Researcher: The target is a bacterial (S)-ureidoglycine aminohydrolase cupin domain-containing protein, with this sequence: MNVKIPSVAGAANIDLKPIGQRDGADQGDPQVSAHTISNDGSIHVGVWECTPGGWPIVDRGDTEVASIVSGKGVITDADGAEQALVPGSVVTLPKGWSGRWDITETLRKVYVIVA

The starting antibody Fv, with heavy (HC) and light (LC) chains each numbered sequentially, is: VH: QVQLQESGAELVRPGASVKLSCKASGYSLILSFINWVKQRPGQGLEWIGNIDLDSGSTNYNQKFKDKATLTVDKSSNTAYIQLSSPTSEDSAVYYCTRKEGAVYYWGQGTTLTVSA VL: DIQLTQSPALMSASPGEKVTMTCSASSSVGLVYWYQQKPRSSPKPWIYLTDDLVSGVPARFSGSGSGTSYSLTISSMEAEDAATYYCQQNSGIPKTFGGGTKLELK

A model of the two together, with the target as the first chain:
């Protein structure tokens, strides 16, 4: 059997499926849309977009690496340190991480989540 | 709609421990920090540290680690800063700040005067 | 610690003049915050996330920059803009402020 290479061209411009409000939102009313490129149960790759709002992450259950395609926001670590979310930002959110996201301009990312 | 209400002005003798308060309006957000900032008369701003209103976890500027102790009363949504062994160098306005979304809002400040 | 150096420490401007002040970081930061402070008042949030104006801030204000170099600009000075302006970084702990730029009406 040939192994297929899941891909998407032009991640910045593809249509995404609406998902609804971001779970755990405690600021604003952030609305999520997404498209899964590949998910084999241990590695999940996708495109994700979210409107302005904010939510905490407590004791993250997996590791995420994300590249920000468009939009604006900030990630705040458990000690209050901040990481900018702007086009070109690359962030790694390791398993066990606690912090929060705050989006101020509709943000699109390409992400890899490793279980 | 975030409001921070700080305690009133204090005049203390050197060495007399003092505790200042900052009450945050609204409900406590997870990973919601109160930051404390010192400003001496005619001078700039120094970050003292922060405290998570929910967990009580603290982070200190090393400069203030032996001077300031940050605590919270979660039930009243109030943060405190206690200053040990105050000297004239501790005379300043002390501000608390809190982030709402991406903006940091400031309390009105508490003036501490340590009279020699 | 990430040091923020504001320049100039003191400046004057006449009504209508363009004002630009700078904030330089000792190492790269992702964004800065700006505050306006008038005598006997607390600092007011003014610009957040480098270039976003806080609600109620006049449109003549703008912020810009990236990495180690940031600025606040007033396109046309007004008398009410006389104040001290501080920049702040939150990328590192401790969080740090610049030393301030005092802007006076000429």
């Amino acid at each position: 059997m040939n192994v297929k290479i899941p891909s998407v061209a032009g991640a910045a411009n593809i249509d995404l499926k609406p998902i609804g409000q971001r779970d755990g939102a405690d600021q604003g009313d952030p609305q999520v849309s997404a498209h899964t490129i590949s998910n084999d149960g241990s590695i999940h790759v996708g495109v994700w977009e979210c409107t302005p709002g904010g939510w905490p992450i407590v004791d993250r259950g997996d590791t995420e690496v994300a590249s920000i395609v468009s939009g604006k926001g900030v990630i705040t670590d458990a000690d209050g340190a901040e990481q900018a979310l702007v086009p070109g930002s690359v962030v790694t959110l390791p398993k066990g991480w606690s912090g929060r996201w705050d989006i101020t301009e509709t943000l699109r990312k390409v992400y890899v989540i490793v279980a | 709609q975030v409001q921070l209400q700080e305690s009133g002005a204090e005049l203390v003798r050197p060495g007399a421990s003092v505790k200042l308060s900052c009450k945050a309006s609204g409900y406590s957000l997870i990973l919601s920090f109160i930051n404390w900032v010192k400003q001496r008369p005619g001078q700039g701003l120094e970050w003292i540290g922060n405290i998570d209103l929910d967990s009580g976890s603290t982070n200190y500027n090393q400069k203030f680690k032996d001077k300031a102790t940050l605590t919270v009363d979660k039930s009243s949504n109030t943060a405190y800063i206690q200053l040990s062994s105050p000297t004239s160098e501790d005379s300043a306005v002390y501000y608390c700040t809190r982030k709402e979304g991406a903006v940091y809002y400031w309390g009105q400040g508490t003036t501490l005067t340590v009279s020699a | 610690d990430i040091q923020l150096t504001q320049s100039p420490a003191l400046m004057s401007a006449s009504p209508g003049e363009k004002v630009t002040m700078t904030c330089s970081a000792s190492s790269s930061v992702g964004l800065v915050y700006w505050y306006q402070q008038k005598p006997r008042s607390s600092p007011k949030p003014w610009i957040y996330l480098t270039d976003d104006l806080v609600s109620g801030v006049p449109a003549r204000f703008s912020g810009s920059g990236s990495g180690t170099s940031y600025s606040l600009t007033i396109s046309s000075m007004e008398a009410e803009d006389a104040a001290t302006y501080y920049c702040q970084q939150n990328s590192g702990i401790p969080k740090t402020f610049g030393g301030g730029t005092k802007l006076e009406l000429k």

Modeller: All structures and binding effects here are computed rather than measured, and may be mistaken.

Researcher: HC Y104, in CDR-H3, hydrogen-bonds to target E82 and packs against it. Assume HC Y104->H is introduced. Is binding predicted to drop?

Modeller: No, it's predicted to rise, and this variant becomes the reference. Histidine keeps the hydrogen bond without the packing. LC K95 gains a bond to the target's G80 backbone, while LC I93 leaves target A81. A compact donor may fit better beside this carboxylate.

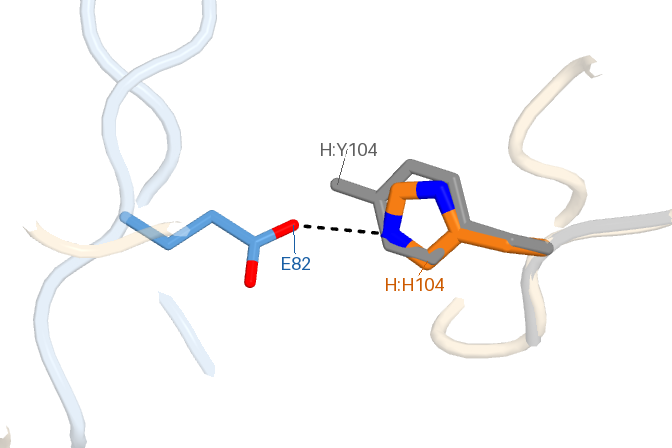
HC Y104->H beside target E82, with the old side chain gray, the new one orange and the target's residues blue. In every panel, a dashed line is a polar contact in that particular model; the text goes by what most predictions agree on, which may be fewer bonds.

Researcher: In that reference, HC N59 of CDR-H2 rests against D79 in a target loop. Should HC N59->L be avoided?

Modeller: Yes, predicted binding drops, so asparagine stays. Leucine rests on the same residue, but a greasy side chain is probably a poorer neighbour for a charged aspartate than a polar amide is.

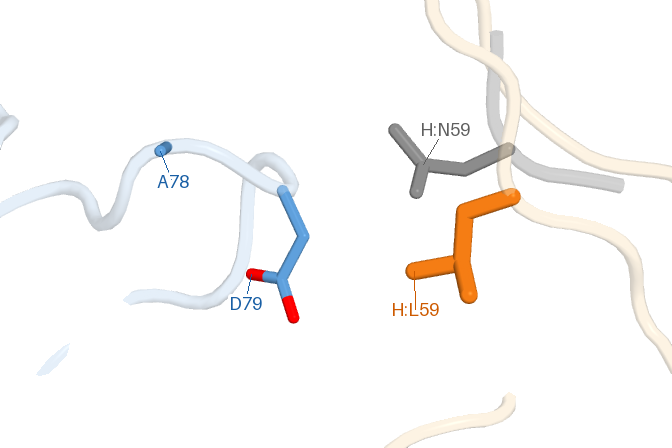
HC N59->L with target A78 and D79.

Researcher: LC D51, in CDR-L2, forms a salt bridge with target K72. Does the LC D51->Y variant retain, exceed or fall short of the reference's binding?

Modeller: It's predicted to retain it, and the reference is unchanged. Tyrosine only grazes K72, and LC L49 loses its contacts with that lysine, while LC N90 gains a hydrogen bond to target E82. LC D52 still pairs with K72, which may make one aspartate dispensable.

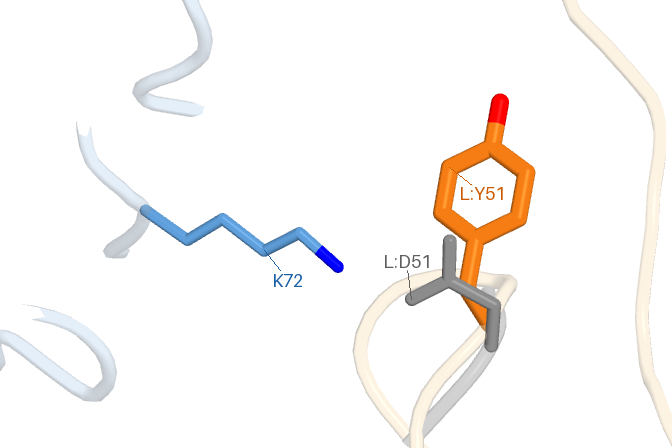
LC D51->Y with target K72.

Researcher: LC N90, in CDR-L3, packs against target E82, and their backbones share a hydrogen bond. Is LC N90->K likely to be harmful?

Modeller: Yes, likely harmful, so it's set aside. Lysine keeps both contacts but forms no salt bridge with E82. HC K99 gains one with target D102, and LC K95 loses its bond to target G80. The added charge may be costly to accommodate without a partner.

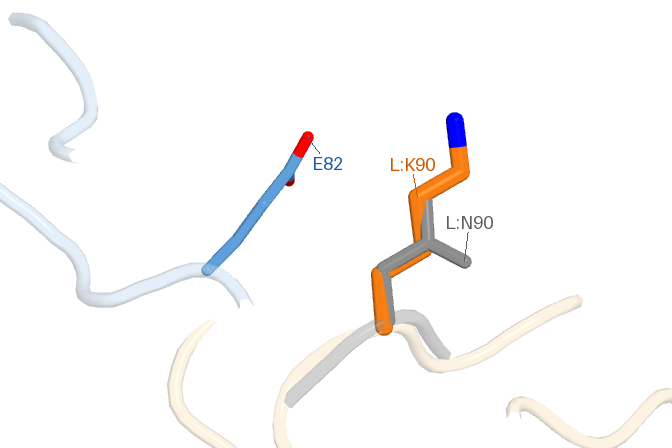
LC N90->K with target E82.

Researcher: LC Y48 is a framework residue that just brushes target T104. Does LC Y48->G impair binding?

Modeller: Yes, modelled binding is impaired, and tyrosine stays. Glycine hardly reaches target K72, though HC K99 and LC D52 pick up contacts. The contacts don't explain the loss; perhaps the ring supports the neighbouring binding loops.

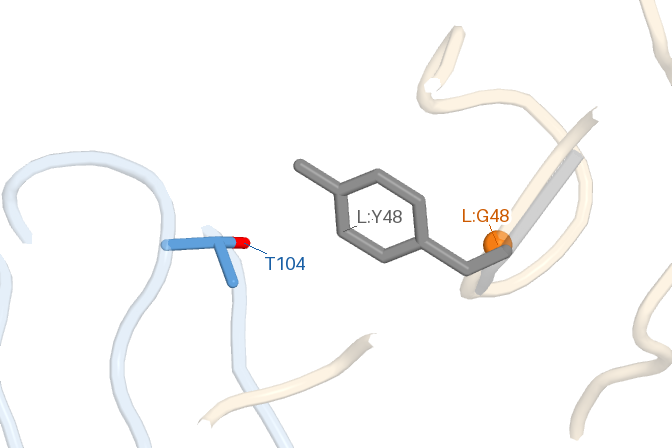
LC Y48->G with target T104.

Researcher: LC L31, in CDR-L1, lies against target A84. Is LC L31->Y an improvement over the reference?

Modeller: No, it's predicted to be a step backward, so leucine remains. Tyrosine packs against target Q83 and A84 and hydrogen-bonds to E82. HC K99, however, trades its salt bridge with E82 for one with target D102. The new hydroxyl may disturb an arrangement that already suits E82.

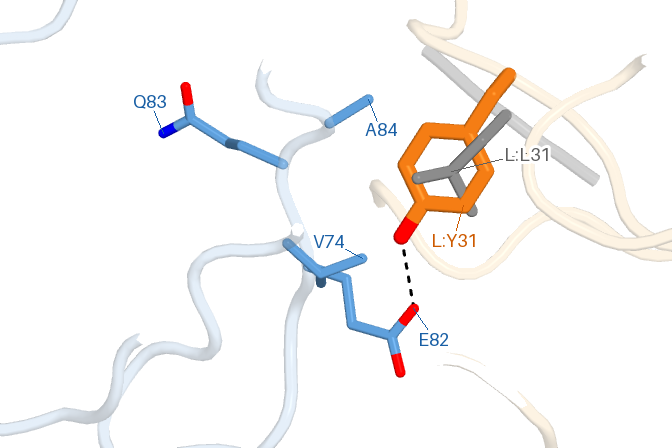
LC L31->Y with target V74, E82, Q83 and A84.

Researcher: LC K95, in CDR-L3, hydrogen-bonds to the backbone of target G80. Suppose we introduce LC K95->G. Is binding predicted to drop?

Modeller: No, it's predicted to stay level, and the reference stands. Glycine makes no lasting target contact, while LC I93 returns to target A81 and LC D52 packs against target K72. The lysine's bond seems to be worth little, or easily compensated.

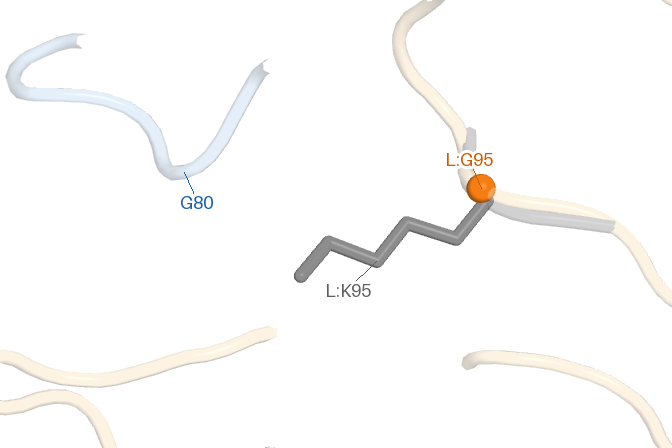
LC K95->G with target G80.

Researcher: HC F33, in CDR-H1, covers target A78, D79 and G80. Should HC F33->N be avoided?

Modeller: No, it boosts predicted binding and joins HC H104 in the new reference. Asparagine hydrogen-bonds to the target's A78 backbone, and LC K95 now rests on G80 instead of bonding to it. This turn has small side chains and accessible backbone, so it plausibly favors a polar partner over an aromatic cover.

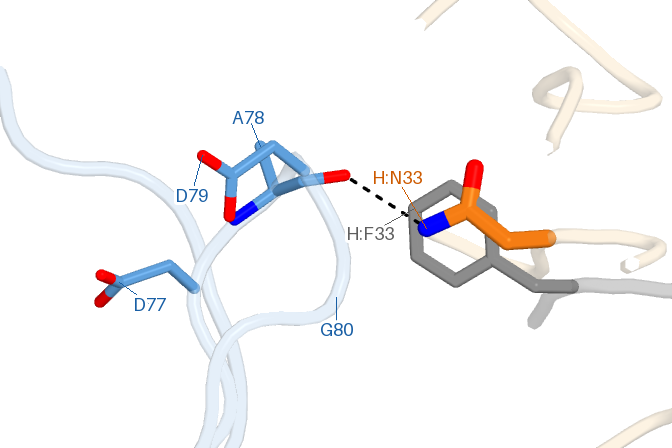
HC F33->N with target D77, A78, D79 and G80.

Researcher: With LC K95 now resting on target G80, how does LC K95->P compare with the reference?

Modeller: It's expected to retain the same binding, and isn't adopted. Proline has no persistent contact with the target. Together with the glycine result, that suggests this side chain contributes little.

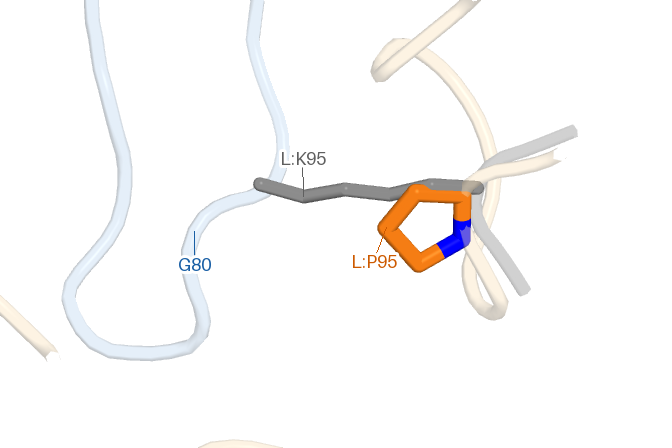
LC K95->P with target G80.

Researcher: HC N50, in CDR-H2, hydrogen-bonds to the backbone of target D79. Is HC N50->K likely to hurt?

Modeller: No, it's likely neutral, so we keep asparagine. Lysine bonds to the target's A78 backbone instead and lies against D79, which HC N59 stops touching. One backbone bond apparently substitutes for another, and no salt bridge forms.

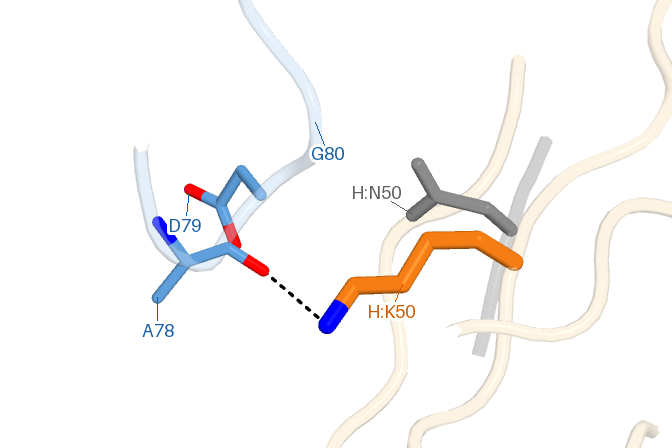
HC N50->K with target A78, D79 and G80.

Researcher: Does HC N50->I, replacing that same partner of the target's D79 backbone, impair binding?

Modeller: Yes, computed binding is impaired, and the mutation is dropped. Isoleucine touches D79, but its side chain cannot hydrogen-bond, and HC N33 also loses its bond to target A78. Nonpolar bulk here probably leaves the loop's backbone short of partners.

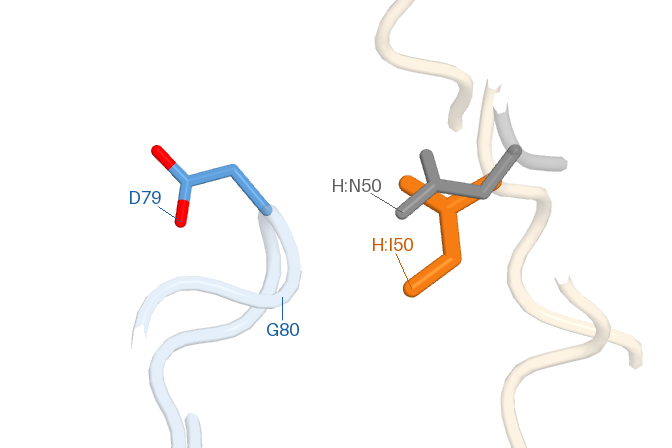
HC N50->I with target D79 and G80.

Researcher: HC G101, in CDR-H3, makes only glancing contact with target Q27 and D102. Is HC G101->R an improvement?

Modeller: No, it's predicted to be on par, so glycine stays. Arginine packs against Q27, HC I30 and HC L31 engage target R100, and HC K99 settles against target T76. There seems to be room for a large residue, but the extra contacts bring no clear benefit.

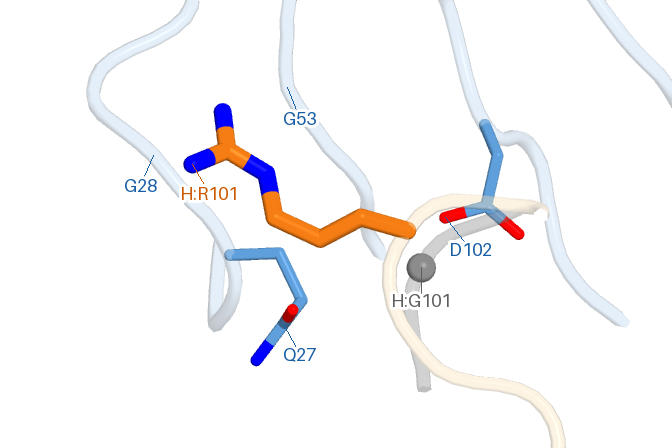
HC G101->R with target Q27, G28, G53 and D102.

Researcher: Back at HC N50 and its bond to the target's D79 backbone, assume HC N50->R. Is binding predicted to drop?

Modeller: No, it should stay level, leaving the reference as it is. Like lysine, arginine bonds to the target's A78 backbone and takes over from HC N59 against D79. Across these variants, donating a hydrogen bond appears to matter more than length or charge.

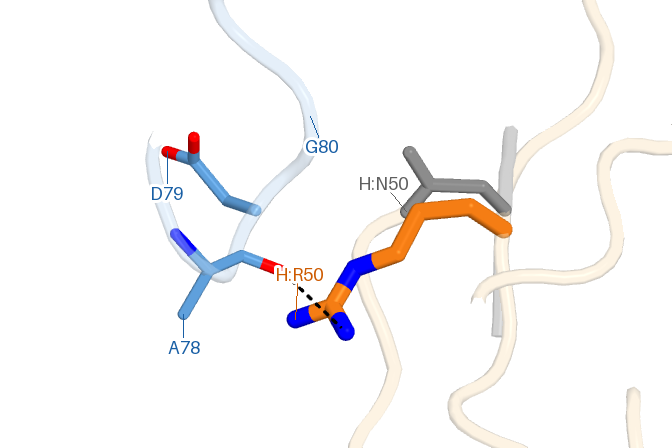
HC N50->R with target A78, D79 and G80.

Researcher: LC N90 still has its packing and backbone bond with target E82. Should LC N90->D be avoided?

Modeller: Yes, predicted binding drops sharply, and it's rejected. Both contacts survive, but the new carboxylate sits close to that of E82, and HC H104 loses its hydrogen bond there. Repulsion between like charges is the probable cause, despite the nearly unchanged shape.

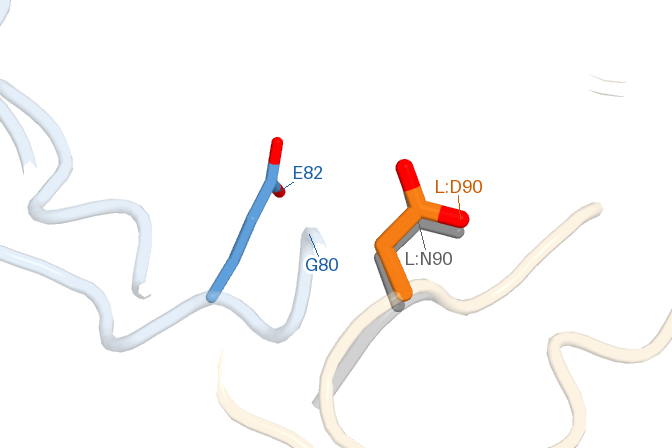
LC N90->D with target G80 and E82.

Researcher: LC Y33, in CDR-L1, both hydrogen-bonds to target E82 and packs against it. Does LC Y33->K retain, exceed or fall short of the reference's binding?

Modeller: It's predicted to fall short, so tyrosine is kept. Lysine forms a salt bridge with E82, but the ring's packing and the bond from HC H104 disappear. New contacts from HC K99 to target T76 and LC K95 to target D79 don't compensate. With HC K99 already pairing with E82, a second cation may offer less than the ring does.

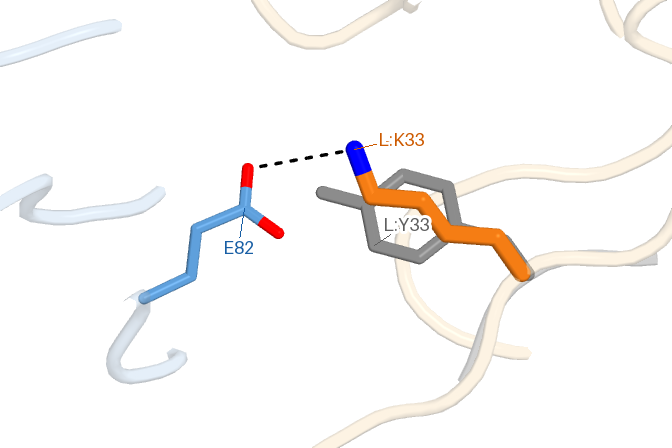
LC Y33->K with target E82.

Researcher: What about LC N90->F, where asparagine lies backbone to backbone with target E82? Is that likely to be harmful?

Modeller: No, likely neutral, and it isn't carried forward. The backbone bond and packing persist. HC L31 reaches target A78, while HC N59 and LC K95 lose their contacts. Since lysine and aspartate both fare worse, this position seems to tolerate bulk better than charge of either sign.

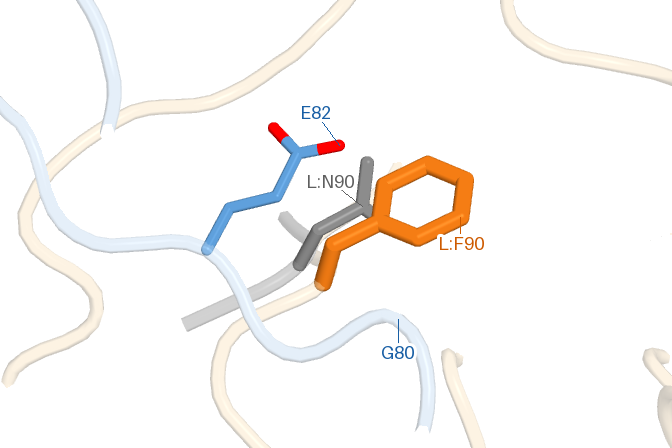
LC N90->F with target G80 and E82.

Researcher: HC L29, in CDR-H1, leans on D26 in a target loop. Does HC L29->S impair binding?

Modeller: No, it improves predicted binding, and this becomes the reference. Serine hydrogen-bonds to target Q27 and R100. The backbone of HC I30 gains bonds to target D26 and R100, and HC E100 meets Q27, though HC L31 leaves target S98. A small hydroxyl side chain probably lets the CDR settle closer to this polar patch.

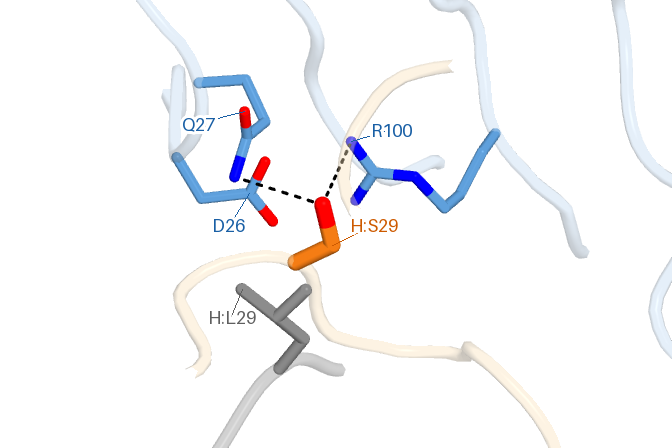
HC L29->S with target D26, Q27 and R100, the old binder laid onto the new pose.

Researcher: Starting from that serine, bonded to target Q27 and R100, is HC S29->F an improvement?

Modeller: No, the prediction is a step backward, so serine stays. Phenylalanine packs against target D26 and Q27, but the hydrogen bonds from serine and the HC I30 backbone vanish. HC L31 also shifts from target P56 back to S98. As with leucine, hydrophobic bulk seems to prevent the close polar fit.

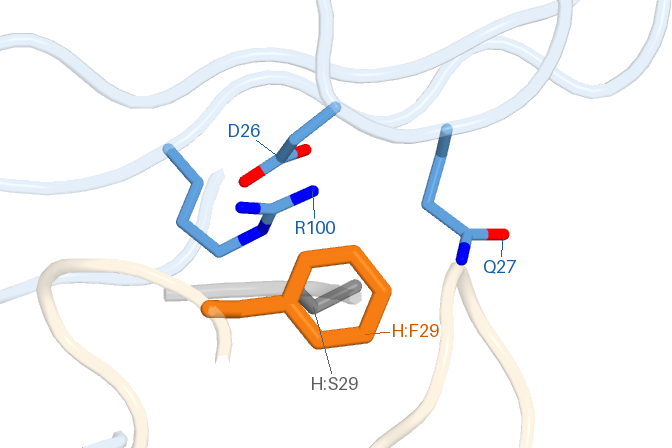
HC S29->F with target D26, Q27 and R100.

Researcher: Which design comes out best overall?

Modeller: The one combining HC Y104->H, HC F33->N and HC L29->S. It's predicted to bind far better than the start, with a confidently modelled interface. Its sequence is: VH: QVQLQESGAELVRPGASVKLSCKASGYSSILSNINWVKQRPGQGLEWIGNIDLDSGSTNYNQKFKDKATLTVDKSSNTAYIQLSSPTSEDSAVYYCTRKEGAVHYWGQGTTLTVSA VL: DIQLTQSPALMSASPGEKVTMTCSASSSVGLVYWYQQKPRSSPKPWIYLTDDLVSGVPARFSGSGSGTSYSLTISSMEAEDAATYYCQQNSGIPKTFGGGTKLELK

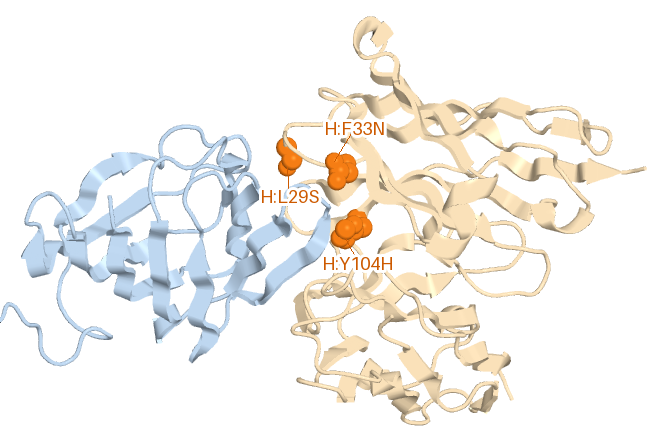
The whole final complex, target pale blue and binder pale orange, with side chains that differ from the start as orange spheres.

Researcher: What does this target want from a binder?

Modeller: The predictions favor surrounding target E82 with a salt bridge from HC K99, a compact donor at HC 104, tyrosine at LC 33 and a backbone bond from an uncharged LC 90. They favor hydrogen-bond donors at HC 33 and HC 50 for the target's A78 and D79 backbone, with a polar HC 59 alongside. The patch of target D26, Q27 and R100 suits a small polar residue at HC 29.

Hydrophobic packing comes from HC I30 and HC L31 near target P56, and LC L31 and LC L49 near target V74. Target K72 pairs with LC D51 and LC D52, though LC 51 tolerates change, as do LC 95 and HC 101.

Above all, the predictions argue against an acid beside target E82. They also disfavor lysine at LC 33 or LC 90, tyrosine at LC 31, stripping away the ring of LC Y48, and greasy side chains against the target's polar loops.